Engineer: This site on the Streptomyces DUF222 domain-containing protein mixes exposed hydrophobic side chains with several arginines. How does a nanobody cover the greasy patches while satisfying the polar groups beside them?

The target is: MSELPPDLPRLRTLGHWLVLSLDRVRERIAEVETREAALRPVRPRPEGPGWVLSFLLEGGRPIADSIHIGDCRLAARHRRPLSRDEARRALTNGGIRACDICRPDSALGILD

The starting nanobody is: QWQLVESGGGLVQAGGSLRLSCTASGFDFSTNLFGWYRQTAGNEREWVAWIFSGGGTEYADSVKGRFTISRDNAKNTVYLQMNSLKPEDTAVYYCAAFVFDFDTGRITDYWGQGTPVTVSS

Computed backbone of the complex, before any changes:
């Protein structure tokens, strides 16, 4: 603030204006905060694992069935997330089949 | 070292409720699947419920609507909430983990010691 008026009427007018201006600034801050929150991906948005192991349920036991890319519609609801290395090991060493549709084997660079 | 410890079993009247707990150690708990099984004398273990890491659950028909499986990843604990208990629910209840070996493709099952539940009529 540079200089304040010396007389009471102008001091009161300035005070009223500052209150209104502060209210406007507070509204703008709230608007910007809301916009920034909406632009952030908030949170544990399950980006999903890049890879999943699907299970079949048989005779009271889970059986490992297939590997999928994490958003594959053919992946069963009964799944376990895999890291990239885990998915490679399951396909190459573990002998678990790759889904024919989403082709995690191609995505992992596994060549025959 | 995988270890599963069940608790919460006991004696309860028919129509009552119990909550079983299973604390797991040595696992990567959040990525693994767990199940509850039960066994009466002279019989094979009967599957009760499963919970998968993605939150999916499955129940045996005999308990559907009465039992709820849940998990708390922060506490490495799986729960079985048993409501509307019947004398037929009397058994030793076991927690199980099913661990996939990426290098062999095999699933190894691990079991707790069991917690007995008796439902009196």
């Amino acid at each position: 603030m540079s200089e304040l008026p010396p007389d009471l009427p102008r001091l009161r007018t300035l005070g009223h204006w500052l209150v209104l201006s502060l209210d406007r600034v507070r509204e703008r801050i709230a608007e910007v905060e809301t916009r920034e929150a909406a632009l952030r991906p908030v949170r544990p948005r399950p980006e999903g694992p890049g890879w999943v192991l699907s299970f079949l349920l048989e005779g009271g036991r889970p059986i490992a069935d297939s590997i999928h890319i994490g958003d594959c519609r053919l992946a069963a609801r009964h799944r376990r997330p895999l890291s990239r290395d885990e998915a490679r090991r399951a396909l190459t060493n573990g002998g678990i089949r790759a889904c024919d549709i989403c082709r995690p084997d191609s995505a992992l660079g596994i060549l025959d | 070292q995988w270890q599963l410890v069940e608790s919460g079993g006991g004696l309860v009247q028919a129509g009552g409720s119990l909550r079983l707990s299973c604390t797991a150690s040595g696992f990567d708990f959040s990525t693994n699947l767990f199940g509850w099984y039960r066994q009466t004398a002279g019989n094979e273990r009967e599957w009760v419920a499963w919970i998968f890491s993605g939150g999916g659950t499955e129940y045996a028909d005999s308990v559907k609507g009465r039992f709820t499986i849940s998990r708390d990843n922060a506490k490495n604990t799986v729960y079985l909430q048993m409501n509307s208990l019947k004398p037929e629910d009397t058994a030793v209840y076991y927690c199980a983990a099913f661990v996939f070996d990426f290098d062999t493709g095999r699933i190894t099952d691990y079991w707790g010691q069991g917690t007995p539940v008796t439902v009196s009529s």

Analyst: All structures and binding effects here are computed; none is measured. Numbering runs sequentially along each chain, not by an antibody scheme. Substitutions are always in the binder, and their contact partners belong to the target.

Engineer: The first trial is Gly56Thr+Glu58Asp+Phe98Ala+Ile107Val. In CDR2, Gly56 has no steady partner and Glu58 meets Leu57 and His78. In CDR3, Phe98 touches Pro62, and Ile107 touches Phe55, Ile63 and Ala64. Does binding improve or worsen?

Analyst: It is predicted to improve, making this the working design. Thr56 rests against Arg77 and takes over the His78 hydrogen bond, while Asp58 keeps Leu57. Ala98 and Val107 only graze the target. The threonine may help, but its share is not isolated.

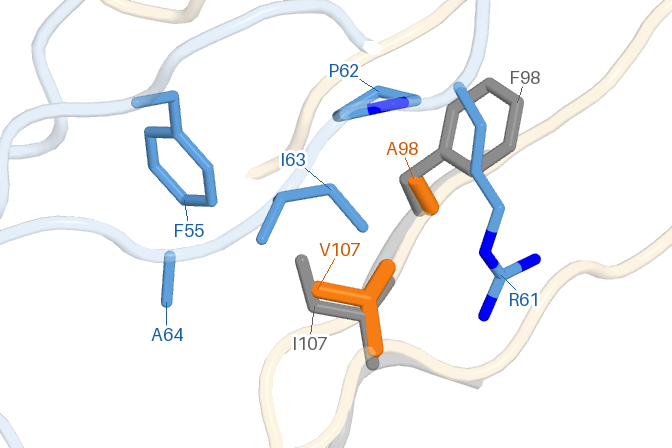
Ile107Val+Phe98Ala near target Phe55, Pro62 and Ala64, with old side chains gray, new ones orange and target residues blue. Dashes in these pictures mark polar contacts in a single prediction; the text follows the consensus of the predictions, so the two can differ.

Engineer: Binder Thr31, in CDR1, hydrogen-bonds to Arg80, Trp50 and Asp58 share Leu57, and Asp109 pairs with Arg61. Is Thr31Glu+Trp50Leu+Asp58Leu+Asp109Glu a gain-of-binding variant?

Analyst: No, a large loss is predicted. No reliable bound arrangement emerges, so contacts cannot identify the cause.

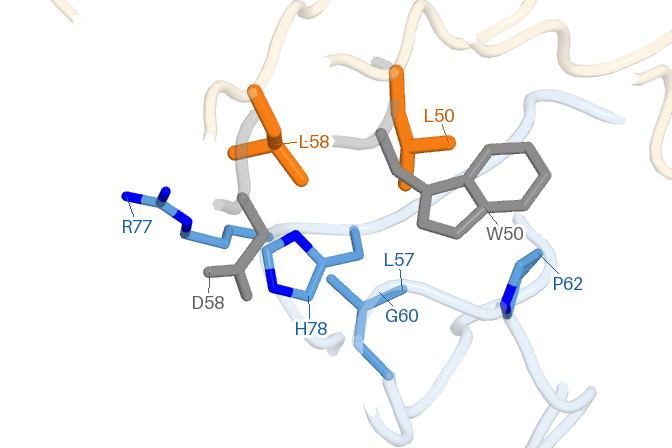
Trp50Leu+Asp58Leu near target Leu57, Pro62 and His78.

Engineer: How does Thr56Ser fare, given that the threonine touches Arg77 and hydrogen-bonds to His78?

Analyst: About equally in the prediction, so Thr56 stays. Serine keeps the His78 bond and adds one to Arg77's backbone, while binder Asp58 gains a salt bridge to Arg77. The hydroxyl seems more important than the methyl.

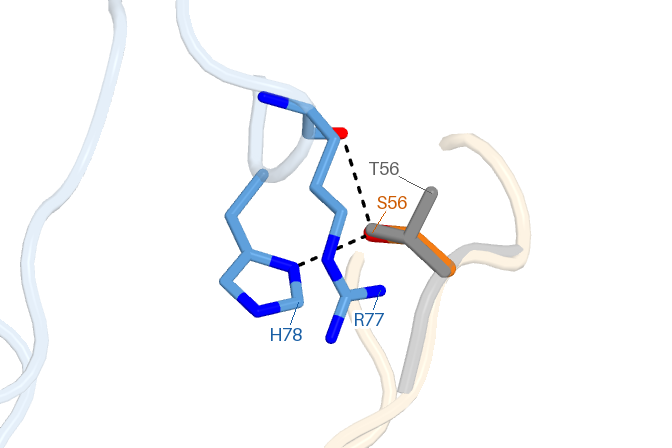
Thr56Ser beside target Arg77 and His78.

Engineer: Might Thr31Asp+Asp58Leu+Asp103His+Asp109Trp bind more poorly? The old residues engage Arg80, Leu57, Arg89 and Arg61, respectively.

Analyst: Yes, far poorer binding is expected, with no dependable placement. Removing salt bridges to Arg89 and Arg61 could contribute, though the substitutions cannot be separated.

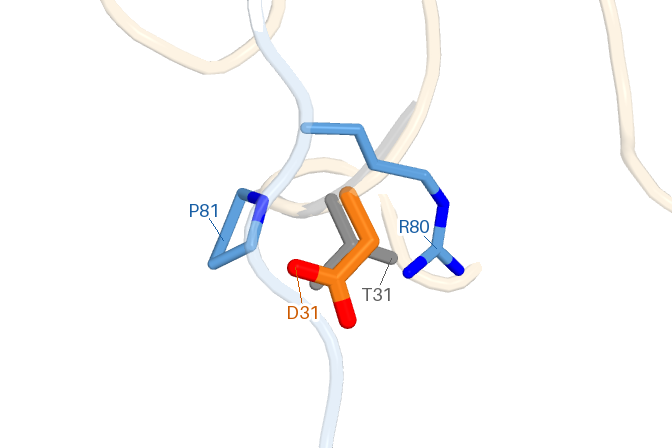
Thr31Asp near target Arg80 and Pro81, with the variant overlaid on the earlier pose.

Engineer: In CDR2, Phe52 lies against Phe55, Leu57 and His78, and Asp58 against Leu57. Does Phe52Leu+Asp58Leu improve or worsen binding?

Analyst: It greatly worsens predicted binding and leaves the complex uncertain. Leucine supplies neither an aromatic face nor a carboxylate, and either absence might matter.

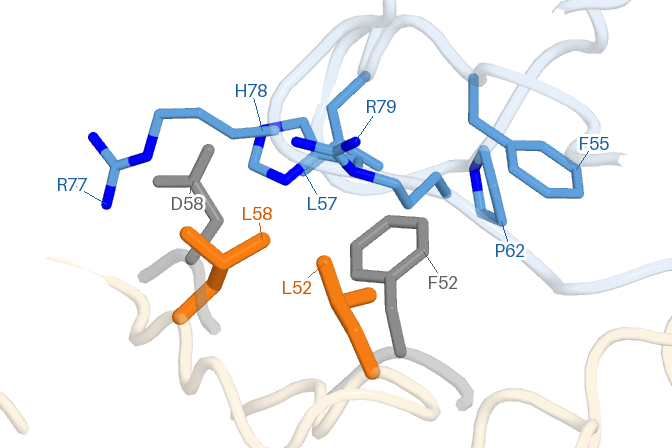
Phe52Leu+Asp58Leu near target Phe55, Leu57 and His78.

Engineer: Should Thr31Arg+Thr57Ala+Phe102His+Asp109Pro count as a gain? Binder Thr31 bonds to Arg80, Thr57's backbone to Arg77 and Asp109 to Arg61, while Phe102 contacts Arg80, Leu82, Glu86 and Arg89.

Analyst: No, computed binding falls sharply, without a trustworthy structure. Arginine might repel target Arg80, or proline might distort CDR3.

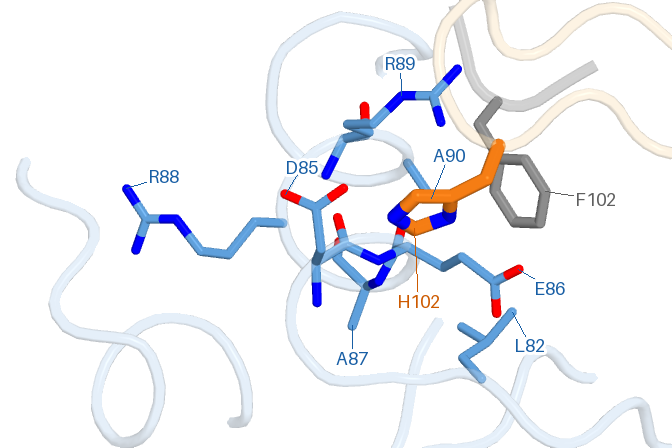
Phe102His near target Leu82, Glu86 and Arg89, with the variant overlaid on the earlier pose.

Engineer: How does Gly54Phe+Phe102Trp fare? Gly54, in CDR2, just brushes Arg79, and Phe102 leans on the helix carrying Glu86 and Arg89.

Analyst: About equally, as modelled, so neither is kept. Phe54 reaches Pro49, Val52 and Arg79 through Pro81, and Trp102 stays on the helix. Hydrogen bonds to Arg79, Arg80 and Asn93 disappear, perhaps offsetting the added packing.

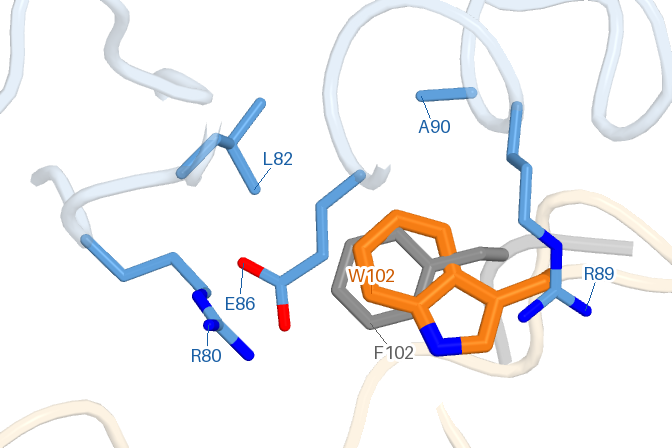
Phe102Trp among target Leu82, Glu86, Arg89 and Ala90.

Engineer: Might Asp58Met alone, replacing the aspartate against Leu57, bind more poorly?

Analyst: Yes, much poorer binding is expected. Methionine touches Leu57 and His78, but binder Trp50 and Phe52 lose Leu57, and Thr56 loses its His78 bond. A longer, nonpolar side chain apparently unsettles its neighbours.

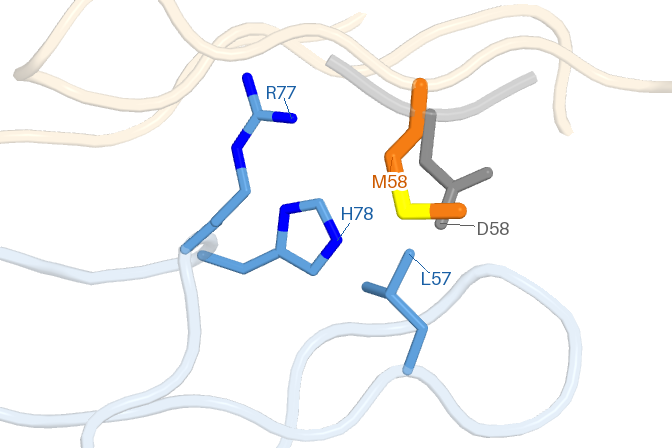
Asp58Met beside target Leu57, Arg77 and His78.

Engineer: Binder Ser53 hydrogen-bonds to Arg79's backbone, and Asp109 forms a salt bridge with Arg61. Does Ser53Ala+Asp109Glu help or hurt?

Analyst: It helps predicted binding, and both join the working design. Those polar links vanish, but binder Thr31, Phe102 and Val107 gain packing against Arg80, Ala90 and Pro62, respectively. The new residues make only faint contact, so the benefit may be indirect.

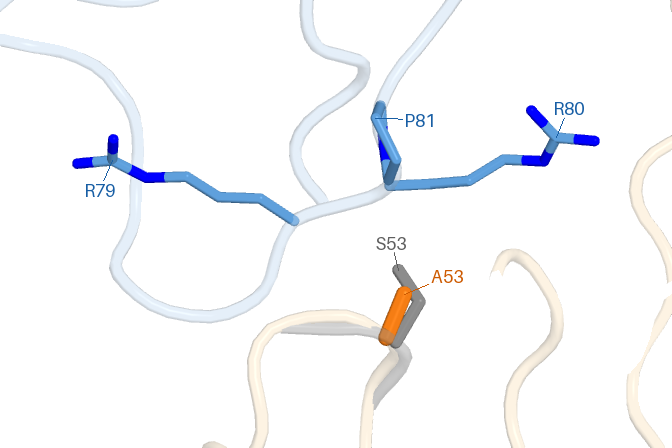
Ser53Ala near target Arg79, Arg80 and Pro81.

Engineer: Is Gly54Phe+Phe102Pro a gain-of-binding variant? Gly54 still skims Arg79, while Phe102 covers the helix and shares a backbone hydrogen bond with Gly94.

Analyst: No, the prediction is neutral, and neither is adopted. Phe54 again spreads across the target, while Pro102 makes only a backbone hydrogen bond to Arg89. Gains in one loop may balance losses in the other.

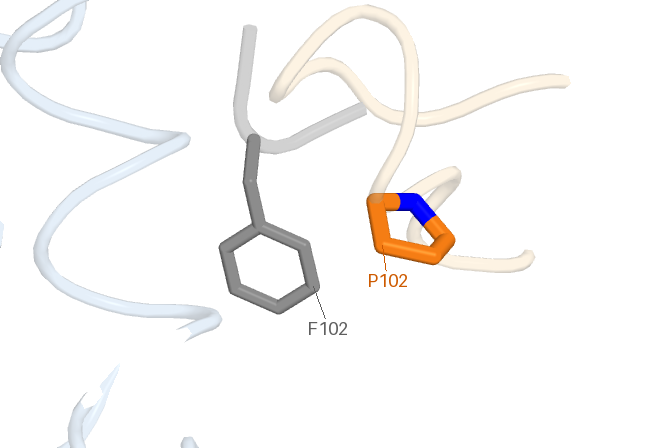
Phe102Pro, with the old binder overlaid on the new pose and no target residue near enough to draw.

Engineer: Binder Ala53 lightly touches Arg79 through Pro81, and Ala98 grazes Pro62. How does Ala53Gln+Ala98Val fare?

Analyst: Far worse, by prediction. Gln53 meets Arg80 and Val98 still only grazes Pro62, while binder Phe102 loses Ala90 and Val107 loses Pro62. Extra bulk at either position may shift the fit.

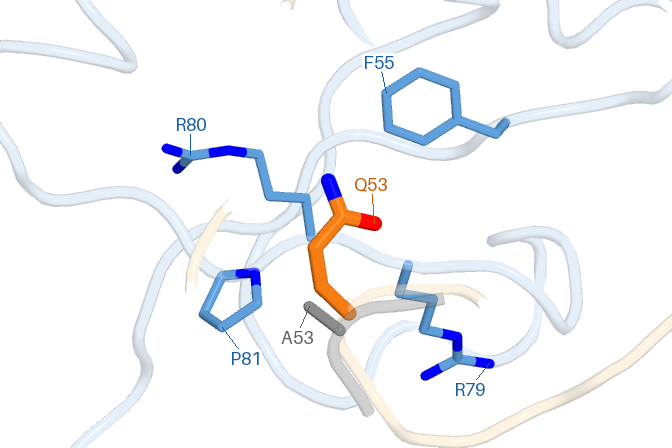
Ala53Gln near target Arg79, Arg80 and Pro81, with the old binder overlaid on the new pose.

Engineer: Phe100, in CDR3, nestles among Leu53, Ala64, Ala90 and Ile96. Might Phe100Trp bind more poorly?

Analyst: Yes, poorer binding is expected. Tryptophan leaves Ala64 and reaches Arg80 and Leu82, both of which binder Phe102 loses. The larger ring seems to compete with its neighbour.

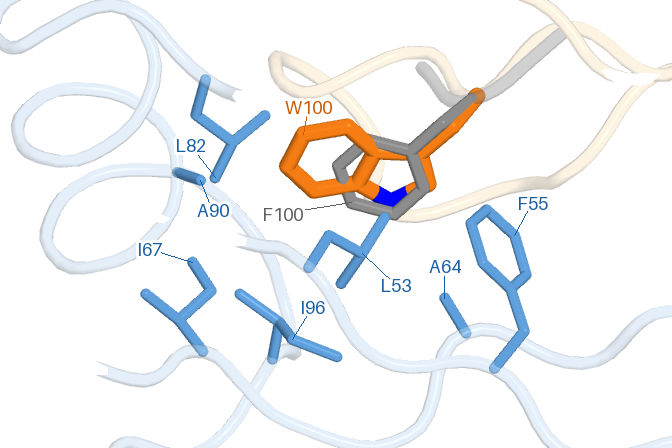
Phe100Trp among target Leu53, Leu82, Ala90 and Ile96, with the old binder overlaid on the new pose.

Engineer: Does Gly54Asn improve or worsen binding, given that glycine scarcely reaches Arg79?

Analyst: It improves modelled binding and enters the working design. Asn54 lies against Arg79 and hydrogen-bonds to the backbones of Arg77 and Arg79. An amide can both donate and accept, which probably suits this exposed backbone and outweighs binder Thr31's lost bond to Arg80.

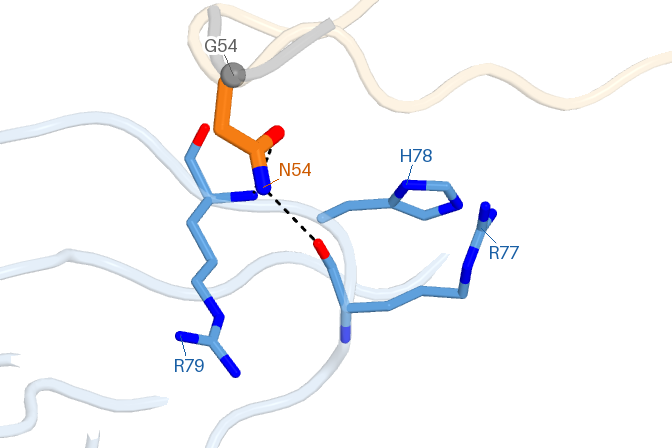
Gly54Asn alongside target Arg77, His78 and Arg79.

Engineer: Ala53 now rests on Arg80, and Asp58 touches Leu57 and hydrogen-bonds to His78. Should Ala53Asp+Asp58Tyr count as a gain?

Analyst: No, a large loss is computed, with no credible docking. That fits the earlier trouble on removing Asp58, although Asp53 could also contribute.

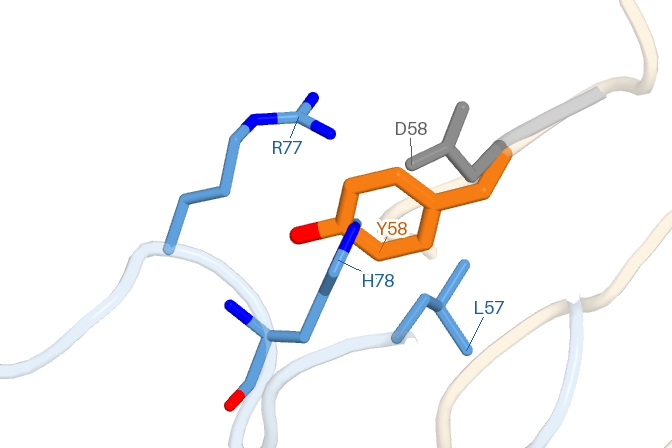
Asp58Tyr near target Leu57, Arg77 and His78, with the variant overlaid on the earlier pose.

Engineer: Leu33, in CDR1, covers Phe55 and Pro62. How does Leu33Asp fare?

Analyst: Much worse in the prediction. Aspartate loses Pro62 and hardly reaches Phe55. This hydrophobic patch probably offers a carboxylate nothing in exchange for shedding water.

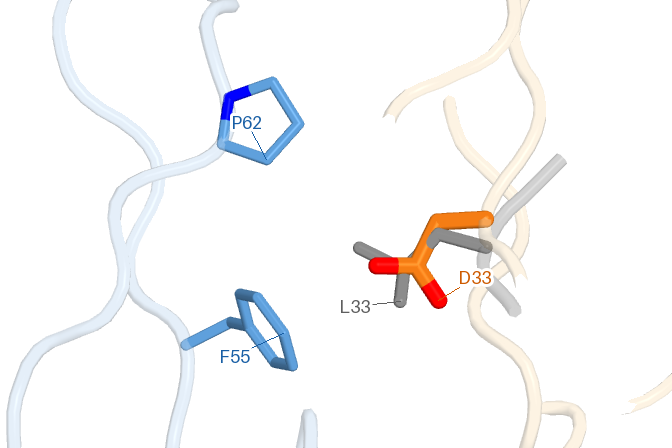
Leu33Asp beside target Phe55 and Pro62.

Engineer: Might Phe52Met+Gly105Thr bind more poorly? Phe52 contacts Phe55, Leu57 and His78, while Gly105, in CDR3, skims Ala64, Gly94 and Ile96.

Analyst: Yes, far poorer binding is expected. Thr105 bonds to Gly95's backbone and touches Ile96, but Met52 loses Phe55 and binder Phe100 loses Ile96. The missing ring or crowding in CDR3 could be responsible.

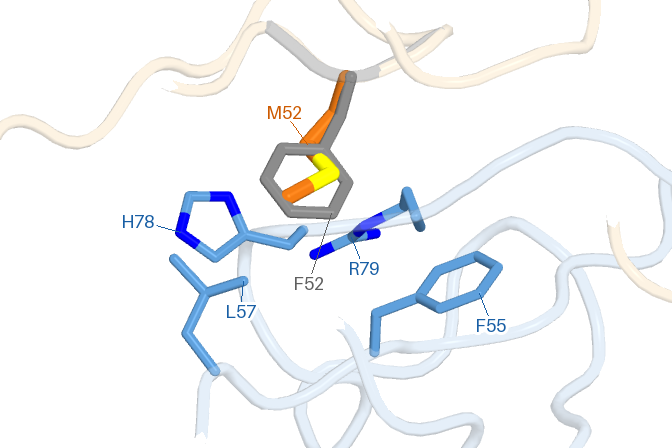
Phe52Met near target Phe55, Leu57 and His78.

Engineer: Does Thr31Asp+Phe52Asn+Phe102Glu+Val107Tyr help or hurt? Thr31 now only brushes Arg80 and Pro81, Phe52 and Val107 share Phe55, and Phe102 sits on the helix.

Analyst: It hurts predicted binding severely, and no convincing complex forms. Trading aromatic rings for polar groups plausibly removes packing, but no single substitution can be blamed.

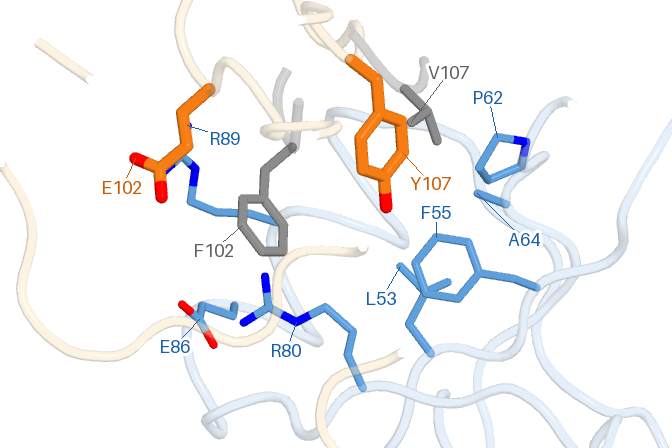
Phe102Glu+Val107Tyr near target Phe55, Pro62, Glu86 and Arg89, with the variant overlaid on the earlier pose.

Engineer: Ala98 makes only glancing contact with Pro62. Is Ala98Ile a gain-of-binding variant?

Analyst: No, modelled binding drops steeply. Isoleucine finds no steady partner, and binder Trp50, Phe100 and Val107 lose Leu57, Ala90 and Phe55, respectively. Its branched bulk may displace the surrounding side chains.

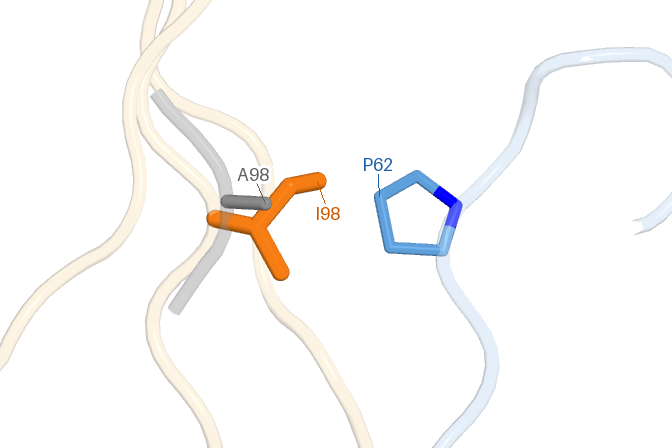
Ala98Ile near target Pro62.

Engineer: How does Gly105Asp+Val107Asp fare? Gly105 lies loosely by Gly94 and Ile96, and Val107 presses on Phe55 and Pro62.

Analyst: Worse, as computed. Asp105 bonds to the backbones of Gly95 and Ile96, but Asp107 keeps only faint contact, and bonds to target Gly94 and Asn93 disappear. Charge beside the hydrophobic patch may cost more than the new bonds return.

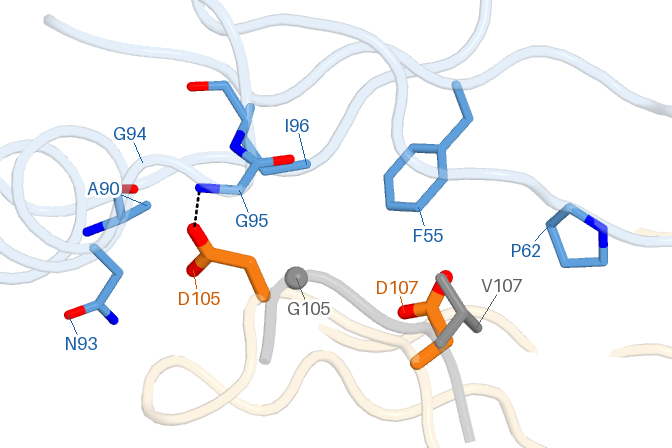
Gly105Asp+Val107Asp near target Phe55, Pro62, Gly95 and Ile96.

Engineer: Which design is best overall?

Analyst: The one carrying Ser53Ala+Gly54Asn+Gly56Thr+Glu58Asp+Phe98Ala+Ile107Val+Asp109Glu. It is predicted to bind far better than the start, with a confidently modelled interface.

Its sequence is: QWQLVESGGGLVQAGGSLRLSCTASGFDFSTNLFGWYRQTAGNEREWVAWIFANGTTDYADSVKGRFTISRDNAKNTVYLQMNSLKPEDTAVYYCAAAVFDFDTGRVTEYWGQGTPVTVSS

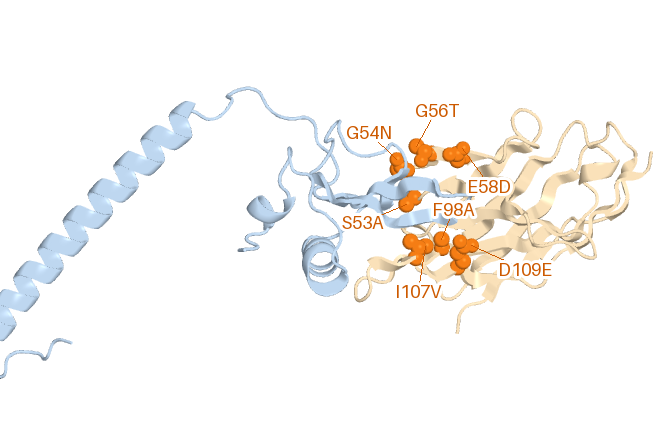
The final complex, with the target pale blue, the binder pale orange and side chains that differ from the start as orange spheres.

Engineer: What does this target want from a binder?

Analyst: The predictions favor hydrophobic cover for target Phe55, Leu57 and Pro62, supplied by binder Leu33, Trp47, Trp50, Phe52 and Val107. Along target Arg77 through Arg79, they favor compact hydrogen-bonding groups: an amide at binder position 54, a hydroxyl at 56 and aspartate at 58. In CDR3, phenylalanine suits position 100 better than tryptophan, and Asp103 pairs with target Arg89. Binder Phe102 covers the helix, though tryptophan and proline are tolerated there alongside Phe54.

They also favor keeping binder position 98 small and, less certainly, 53. They argue against a hydrophobic residue at 58, a carboxylate at 33 or probably 107, and any added bulk that wins contacts by taking them from a neighbour.